# Antibody Fv replacements against a NifU C-terminal domain protein

The target is the NIF system FeS cluster assembly NifU C-terminal domain-containing protein from the Patescibacteria group.

Target (residues unprefixed): MIEQIEKILNEVRPGIQADGGDVRLKSVKDGVVTLKINGACAGCPMARLTLDDGVGKMIKDKIEEVYSVICE

Starting Fv (heavy chain H:, light chain L:, each numbered sequentially): VH: EVQLQQSGPELEKPGASVKISCMASGYTSTFDASNWVKQSNGKSLEWIGNIFTYSGAIRYNQKFKDKATLTVDKSSSTAYMQLKSLTSEDSAVYYCARDSILDPFGGPFHYWGQGTSVTVSS VL: DIVMTQSPATLSVTPGDRVSLSCRASQSIENFLHWYQQKSHESPRLLIKYKPATGIPSRFSGSGSGSDFTLSINSVEPEDVGVYYCQNAWTPPLTFGSGTKLEIK

Backbone model:
Amino acid sequence: MIEQIEKILNEVRPGIQADGGDVRLKSVKDGVVTLKINGACAGCPMARLTLDDGVGKMIKDKIEEVYSVICE
Amino acid sequence: EVQLQQSGPELEKPGASVKISCMASGYTSTFDASNWVKQSNGKSLEWIGNIFTYSGAIRYNQKFKDKATLTVDKSSSTAYMQLKSLTSEDSAVYYCARDSILDPFGGPFHYWGQGTSVTVSS
Amino acid sequence: DIVMTQSPATLSVTPGDRVSLSCRASQSIENFLHWYQQKSHESPRLLIKYKPATGIPSRFSGSGSGSDFTLSINSVEPEDVGVYYCQNAWTPPLTFGSGTKLEIK
């Protein structure tokens, strides 16, 4: 499970890092995946929506045990 | 480098529908979002909405939710926008645009298609 | 929706002039604003994503934050003719300004 999530994150991480940010897996507990965004974009509503629509939905679709992905 | 190729010009009658394609080639990400932009009178730019290629998530500008329908074909990396119930107000150039990598700054439009002219006769 | 107001609508300049184009957001968008250039008969081109995009001439720079933003060109060249748009990147809808047309006298 964690390995699958990290594979998905690694596809987007270079683009985020090039813009001065980062995304990392904070925790996986009871079907809830918690991601952390660091850097300039952490407080941006559009950045949060973009991450949810892309990465968050992909995680939920590909990993049956995950029913929620949240971003802190 | 990403290249975006749009379908050709459309001339339609009022009440018709048109479907515009935008095919991506070159290096792309599984998390790319295709954005659609309307340019009226050669100047006014309006964001219509976006769709993520693999997740299928869609966001519309409320102004266009009853006019435009966004779809994607993952296997060909092609995004589509259908405009229905055409009127003269829909006459414009329509662009697809995107970044090849998920961008935390809300997806600046780094790559643009060449534009598709839609003309609705009166 | 966040309204983006650009001024002036048209700016006529001589090559070598230093110019400033204004963009105002109807609410704070922090520094999440993009600038685009559109030359005649071309698609828009990204100039600034809070900092100049790759391959953009160094004479272009962006400044400002909150609700007031400026695109500066420190020595205008004839190739800079076109329309310049700002765009809200803070929250959808991702609204554009009405554009500033830059032309050479």

Nothing here is measured: all structures and effects on binding are computed predictions.

## H:p.Pro104Trp + L:p.Leu94Phe

In the starting design, which is the initial baseline, H:Pro104 of CDR-H3 contacts target Ile16 and Cys41, and L:Leu94 of CDR-L3 contacts Met46. The predicted effect is strongly negative. The mutant cannot be placed reliably on the target, so excess bulk at either site is only a possible explanation.

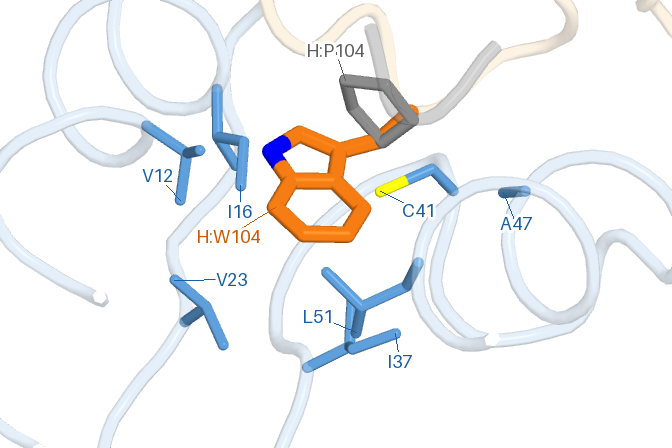
H:p.Pro104Trp, overlaid on the baseline pose near Ile16, Cys41 and Leu51, with the old side chain gray, the new one orange and target residues blue. Dashes in these pictures mark polar contacts in a single prediction; some don't hold up in repeat predictions, and the text doesn't count them.

## H:p.Pro104Leu + H:p.Gly107His

H:Pro104 lies against Ile16 and Cys41, while H:Gly107 has no consistent partner. This pair is predicted to be neutral, and the baseline stands. H:Leu104 contacts Ile16 and Thr50, and H:His107 meets Met46 and hydrogen-bonds to Thr50. Lost contacts with Cys41 and, from L:Trp90, with Gly43 may offset these gains.

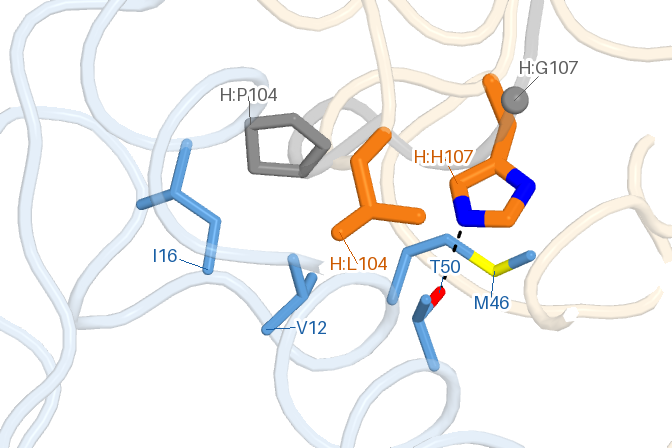
H:p.Pro104Leu + H:p.Gly107His near Ile16, Met46 and Thr50, with the old binder overlaid on the new pose.

## H:p.Arg59Phe + H:p.Ile101Ser

H:Arg59 of CDR-H2 rests against Leu49 and forms a salt bridge with Asp53; H:Ile101 only grazes Val12. The mutant is predicted to be deleterious. Its pose is uncertain, but phenylalanine cannot pair with a carboxylate, which makes the missing salt bridge a plausible cause.

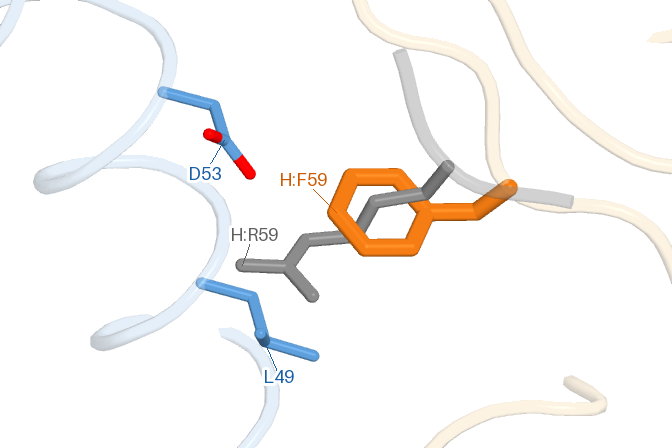
H:p.Arg59Phe beside Leu49 and Asp53.

## H:p.Ala57Phe + H:p.Ile101Val

H:Ala57 of CDR-H2 sits against Asp53, and H:Ile101 is at the edge of Val12. Together these replacements have a negative predicted effect. H:Phe57 finds no new partner, H:Val101 has no steady contact, and the backbone hydrogen bond from H:Ser55 to Lys57 disappears. The ring may push CDR-H2 off the target helix.

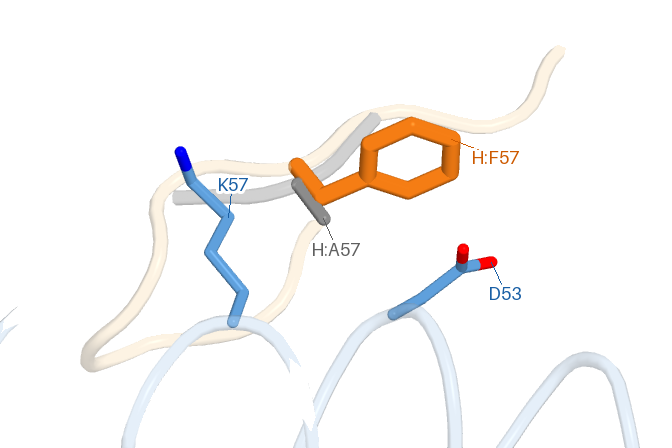
H:p.Ala57Phe beside Asp53 and Lys57.

## H:p.Ala57Val + H:p.Gly106Ser + L:p.Trp90Tyr

H:Ala57 touches Asp53, and H:Gly106 brushes Met46 and Thr50. L:Trp90 of CDR-L3 covers Gly43, Cys44 and Pro45, and its backbone bonds to that of Met46. The combination is predicted to be deleterious. L:Tyr90 retains only Pro45 and the backbone bond, while H:Ser106 skims Cys41. H:Val57 reaches Lys57, but H:Ser55 again loses its backbone bond, suggesting little room at H:57.

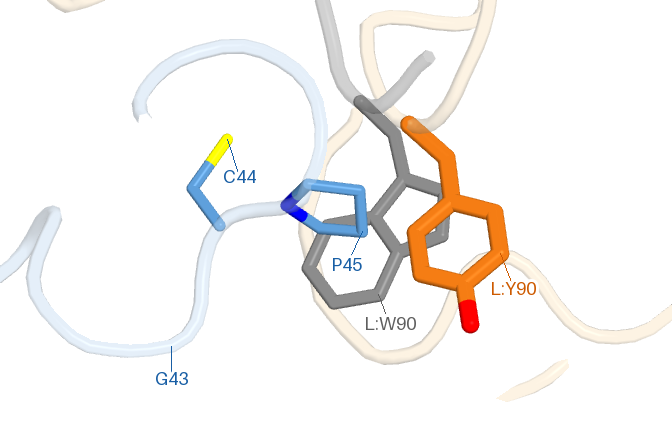
L:p.Trp90Tyr beside Gly43, Cys44 and Pro45.

## H:p.Asp103Ser + H:p.Pro104Leu

H:Asp103 lies close to the like-charged Asp19, and H:Pro104 contacts Ile16 and Cys41. The predicted effect is positive, and this mutant becomes the baseline. H:Ser103 hydrogen-bonds to Asp19, as does the backbone of H:Leu104, whose side chain settles among Ile16, Cys41, Ala47, Thr50 and Leu51. Because leucine brings no net gain alongside H:His107, relief of the charge repulsion may be what lets it seat in this largely hydrophobic pocket.

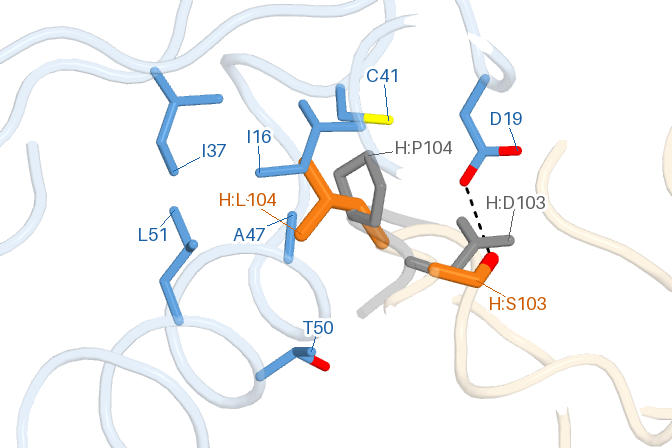
H:p.Asp103Ser + H:p.Pro104Leu among Ile16, Asp19, Cys41 and Leu51.

## H:p.Leu102Val + H:p.Leu104Tyr + L:p.Phe32Trp

H:Leu102 contacts Val12, Ile16 and Thr50, H:Leu104 fills the pocket, and L:Phe32 of CDR-L1 touches Cys44. These replacements are predicted to be deleterious. The shorter H:Val102 keeps only Val12. H:Tyr104 extends to Gly21 and Ile37 and bonds to the Asp22 backbone, but gives up Ala47, Thr50 and the Asp19 bond. L:Trp32 adds Ala40 and Cys41, apparently too little to compensate for the altered fit of CDR-H3.

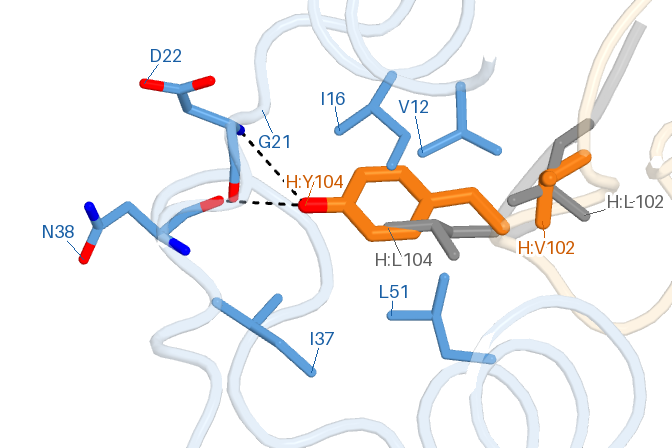
H:p.Leu102Val + H:p.Leu104Tyr near Val12, Ile16, Asp22 and Ile37.

## L:p.Trp90Tyr + L:p.Thr91Ser

L:Trp90 lies over Cys44 and Pro45 with its backbone bonded to Met46, and L:Thr91 lightly contacts Pro45 and Met46. The predicted effect is negligible, so neither replacement is kept. L:Tyr90 preserves the tryptophan's interactions, and L:Ser91 meets Pro45. Either ring seems adequate here, and the backbone bond requires no particular side chain.

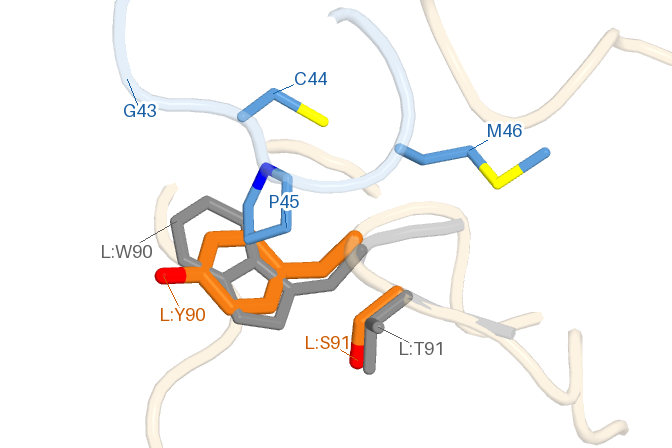
L:p.Trp90Tyr + L:p.Thr91Ser beside Cys44, Pro45 and Met46.

## H:p.Tyr54His + L:p.Phe32Ala + L:p.Ala89Thr

H:Tyr54 grazes Met58, L:Phe32 contacts Cys44, and L:Ala89 skims Cys44 and Met46. The mutant has a negative predicted effect. H:His54 and L:Ala32 have no steady partners, and L:Thr89 remains marginal at Met46. Although L:Trp90 picks up Cys41, H:Leu104 loses Cys41 and Thr50. Removing aromatic cover from the target's cysteine loop may contribute.

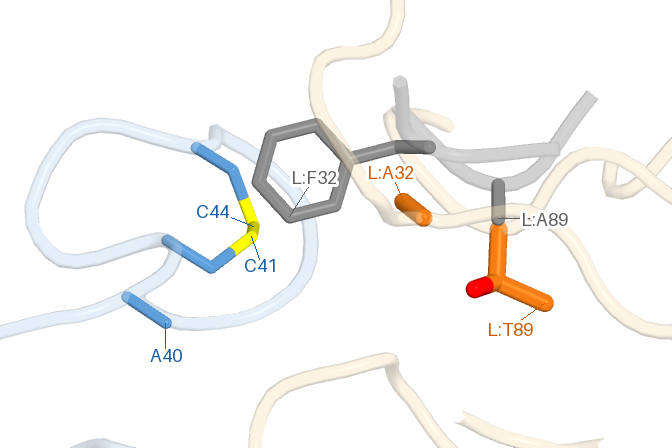
L:p.Phe32Ala + L:p.Ala89Thr near Ala40, Cys41 and Cys44.

## H:p.Ser103Asn + H:p.Leu104Phe

H:Ser103 and the backbone of the pocket residue H:Leu104 both hydrogen-bond to Asp19. Replacing them is predicted to be strongly deleterious. Both bonds vanish: H:Asn103 moves to Thr50, and H:Phe104 contacts Ile16, Ile37, Leu51 and Val55, leaving Cys41, Ala47 and Thr50. H:Ser55 also loses its backbone bond to Lys57. As with tyrosine, a ring at H:104 appears to change how the loop sits.

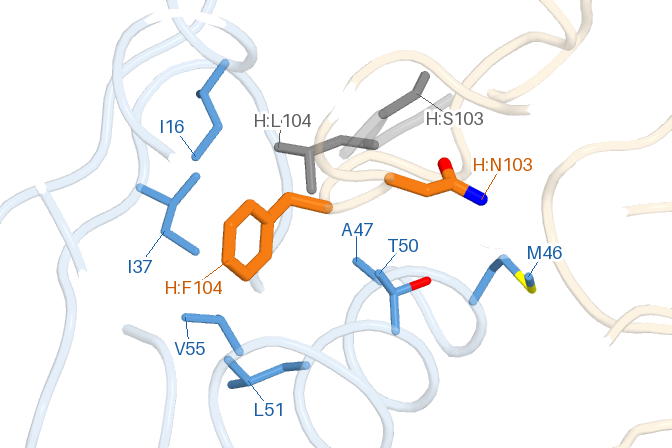
H:p.Ser103Asn + H:p.Leu104Phe among Ile16, Ile37, Thr50 and Val55.

## H:p.Ser55Gly + H:p.Arg59Tyr + H:p.Ile101Ala

H:Ser55 hydrogen-bonds to Lys57 and the Asp53 backbone, H:Arg59 pairs with Asp53, and H:Ile101 touches Gly15. The predicted effect is negative. H:Gly55 forfeits both bonds, H:Ala101 loses contact, and H:Tyr59 offers Asp53 a hydrogen bond in place of the salt bridge. The H:Ser103 bond to Asp19 also goes. These polar losses probably outweigh new contacts of H:Tyr54 with Lys57 and Asp61.

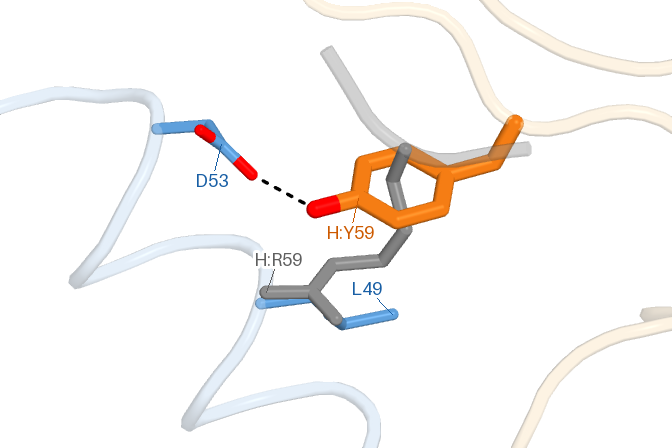
H:p.Arg59Tyr beside Leu49 and Asp53.

## H:p.Ser103Leu + H:p.Gly106Pro

H:Ser103 bonds to Asp19, and H:Gly106 is just within reach of Met46. This pair is predicted to be deleterious. H:Leu103 contacts Ile37, Thr50 and Leu51 instead of Asp19, and H:Pro106 meets Met46 and Ala47. Elsewhere, H:Leu102 leaves Val12 and H:Ser55 loses its Lys57 backbone bond. A greasy side chain beside a rigid proline may reshape CDR-H3 at the expense of neighboring contacts.

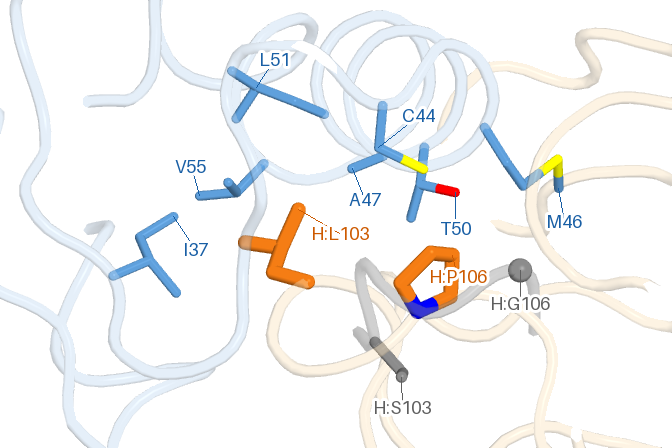
H:p.Ser103Leu + H:p.Gly106Pro near Ile37, Met46, Ala47 and Leu51, with the old binder overlaid on the new pose.

## H:p.Ser55Thr + H:p.Gly106Ser

H:Ser55 ties CDR-H2 to Asp53 and Lys57, whereas H:Gly106 only brushes Met46. The mutant is predicted to be beneficial and becomes the baseline. H:Thr55 keeps both hydrogen bonds and adds contacts with Gly54 and Met58. H:Ser106 merely grazes Cys44, and H:Ile101 loses Gly15. Threonine's extra methyl group is the likelier source of the gain, though neither replacement is tested alone.

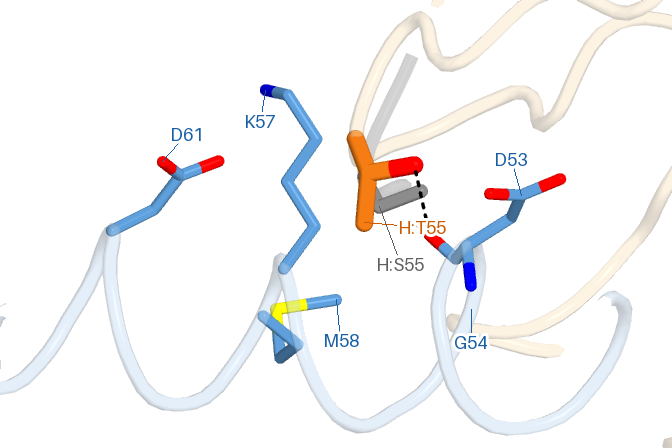
H:p.Ser55Thr beside Asp53, Gly54, Lys57 and Met58.

## H:p.Ser103Phe + H:p.Phe105Ile

In this baseline's model, H:Ser103 only skims Thr50, while H:Phe105 lies against Asp19 and Cys41. Here the predicted effect is negative. H:Phe103 makes glancing contacts with Thr50, Leu51 and Val55, and H:Ile105 has no steady partner. H:Leu102 loses Val12, and H:Thr55 its Lys57 backbone bond. Bulk at H:103 again seems disruptive, and isoleucine may lack the reach needed at H:105.

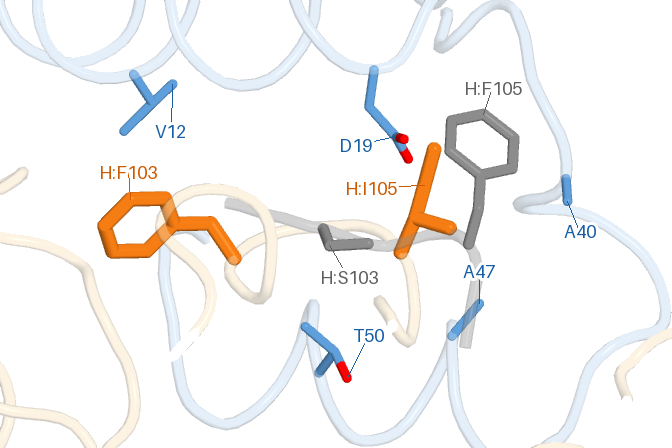
H:p.Ser103Phe + H:p.Phe105Ile near Asp19, Ala40 and Thr50, with the old binder overlaid on the new pose.

## H:p.Phe52Arg + H:p.Leu102Phe + H:p.Leu104Gly

H:Phe52 of CDR-H2 covers Thr50, Asp53 and Gly54, H:Leu102 contacts Val12, and H:Leu104 occupies the pocket. The combination is predicted to be strongly deleterious. H:Arg52 bonds to Thr50 but leaves Gly54, H:Phe102 trades Val12 for Ile16, and H:Gly104 scarcely reaches Cys41 and Ala47. The emptied pocket is a likely cause, although the other replacements may share in the loss.

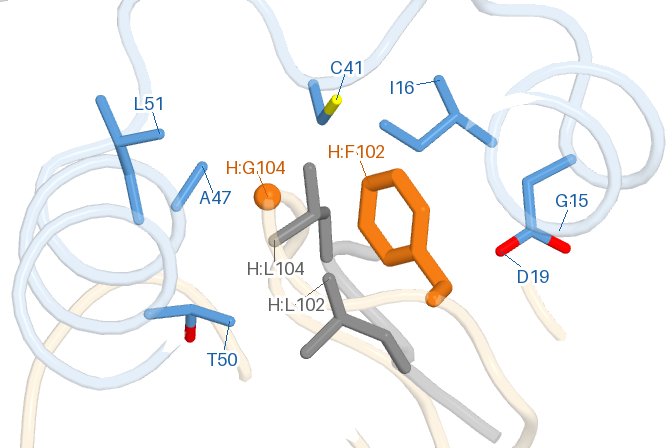
H:p.Leu102Phe + H:p.Leu104Gly near Ile16, Cys41, Ala47 and Leu51.

## H:p.Phe105Arg + L:p.Ala89Phe + L:p.Thr91Tyr

H:Phe105 contacts Asp19 and Cys41, L:Ala89 grazes Cys44 and Met46, and L:Thr91 touches Pro45. The predicted effect is positive, and all three replacements are kept. H:Arg105 spans Asp19, Ala40 and Cys41, L:Phe89 lies against Met46, and L:Tyr91 covers Pro45 and Leu49. H:Ser106 gains a hydrogen bond to Asp19, while L:Trp90 loses Gly43. Added hydrophobic cover and a positive charge near Asp19 may both help, although no arginine salt bridge is modelled.

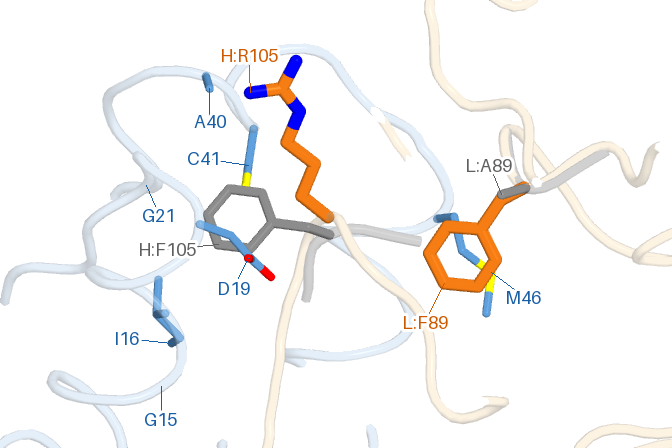
H:p.Phe105Arg + L:p.Ala89Phe near Asp19, Ala40, Cys41 and Met46.

## Final design and the target's preferences

The best design carries H:p.Ser55Thr + H:p.Asp103Ser + H:p.Pro104Leu + H:p.Phe105Arg + H:p.Gly106Ser + L:p.Ala89Phe + L:p.Thr91Tyr. Its interface is modelled with confidence, and its predicted advantage over the start is large.

Final sequence: VH: EVQLQQSGPELEKPGASVKISCMASGYTSTFDASNWVKQSNGKSLEWIGNIFTYTGAIRYNQKFKDKATLTVDKSSSTAYMQLKSLTSEDSAVYYCARDSILSLRSGPFHYWGQGTSVTVSS VL: DIVMTQSPATLSVTPGDRVSLSCRASQSIENFLHWYQQKSHESPRLLIKYKPATGIPSRFSGSGSGSDFTLSINSVEPEDVGVYYCQNFWYPPLTFGSGTKLEIK

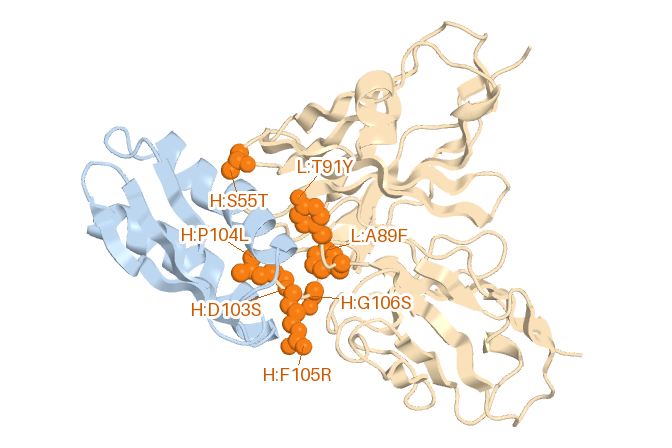
The final complex, with the target pale blue, the binder pale orange and side chains that differ from the start as orange spheres.

Since every mutant combines replacements, preferences at single positions are inferred. The predictions favor leucine at H:104, in the pocket formed by Ile16, Cys41, Ala47, Thr50 and Leu51. Around Asp19 they favor hydrogen-bond donors and positive charge, supplied by H:Ser103, H:Arg105, H:Ser106, L:Tyr50 and the salt bridge from L:Lys49.

Along the helix bearing Asp53, the favored arrangement is arginine at H:59 for the salt bridge, a small residue at H:57, threonine at H:55 and an aromatic ring at H:52. The remaining surface appears to suit hydrophobic cover: H:Phe31 and H:Leu102 around Val12, and L:Phe32, L:Phe89, L:Trp90 and L:Tyr91 over the stretch from Cys44 to Leu49, with the L:90 backbone bonded to Met46.

The predictions argue against an aromatic residue or glycine at H:104, an acidic or large side chain at H:103, enlarging H:57, and giving up the charge at H:59. Added contacts tend not to pay when they displace these central interactions.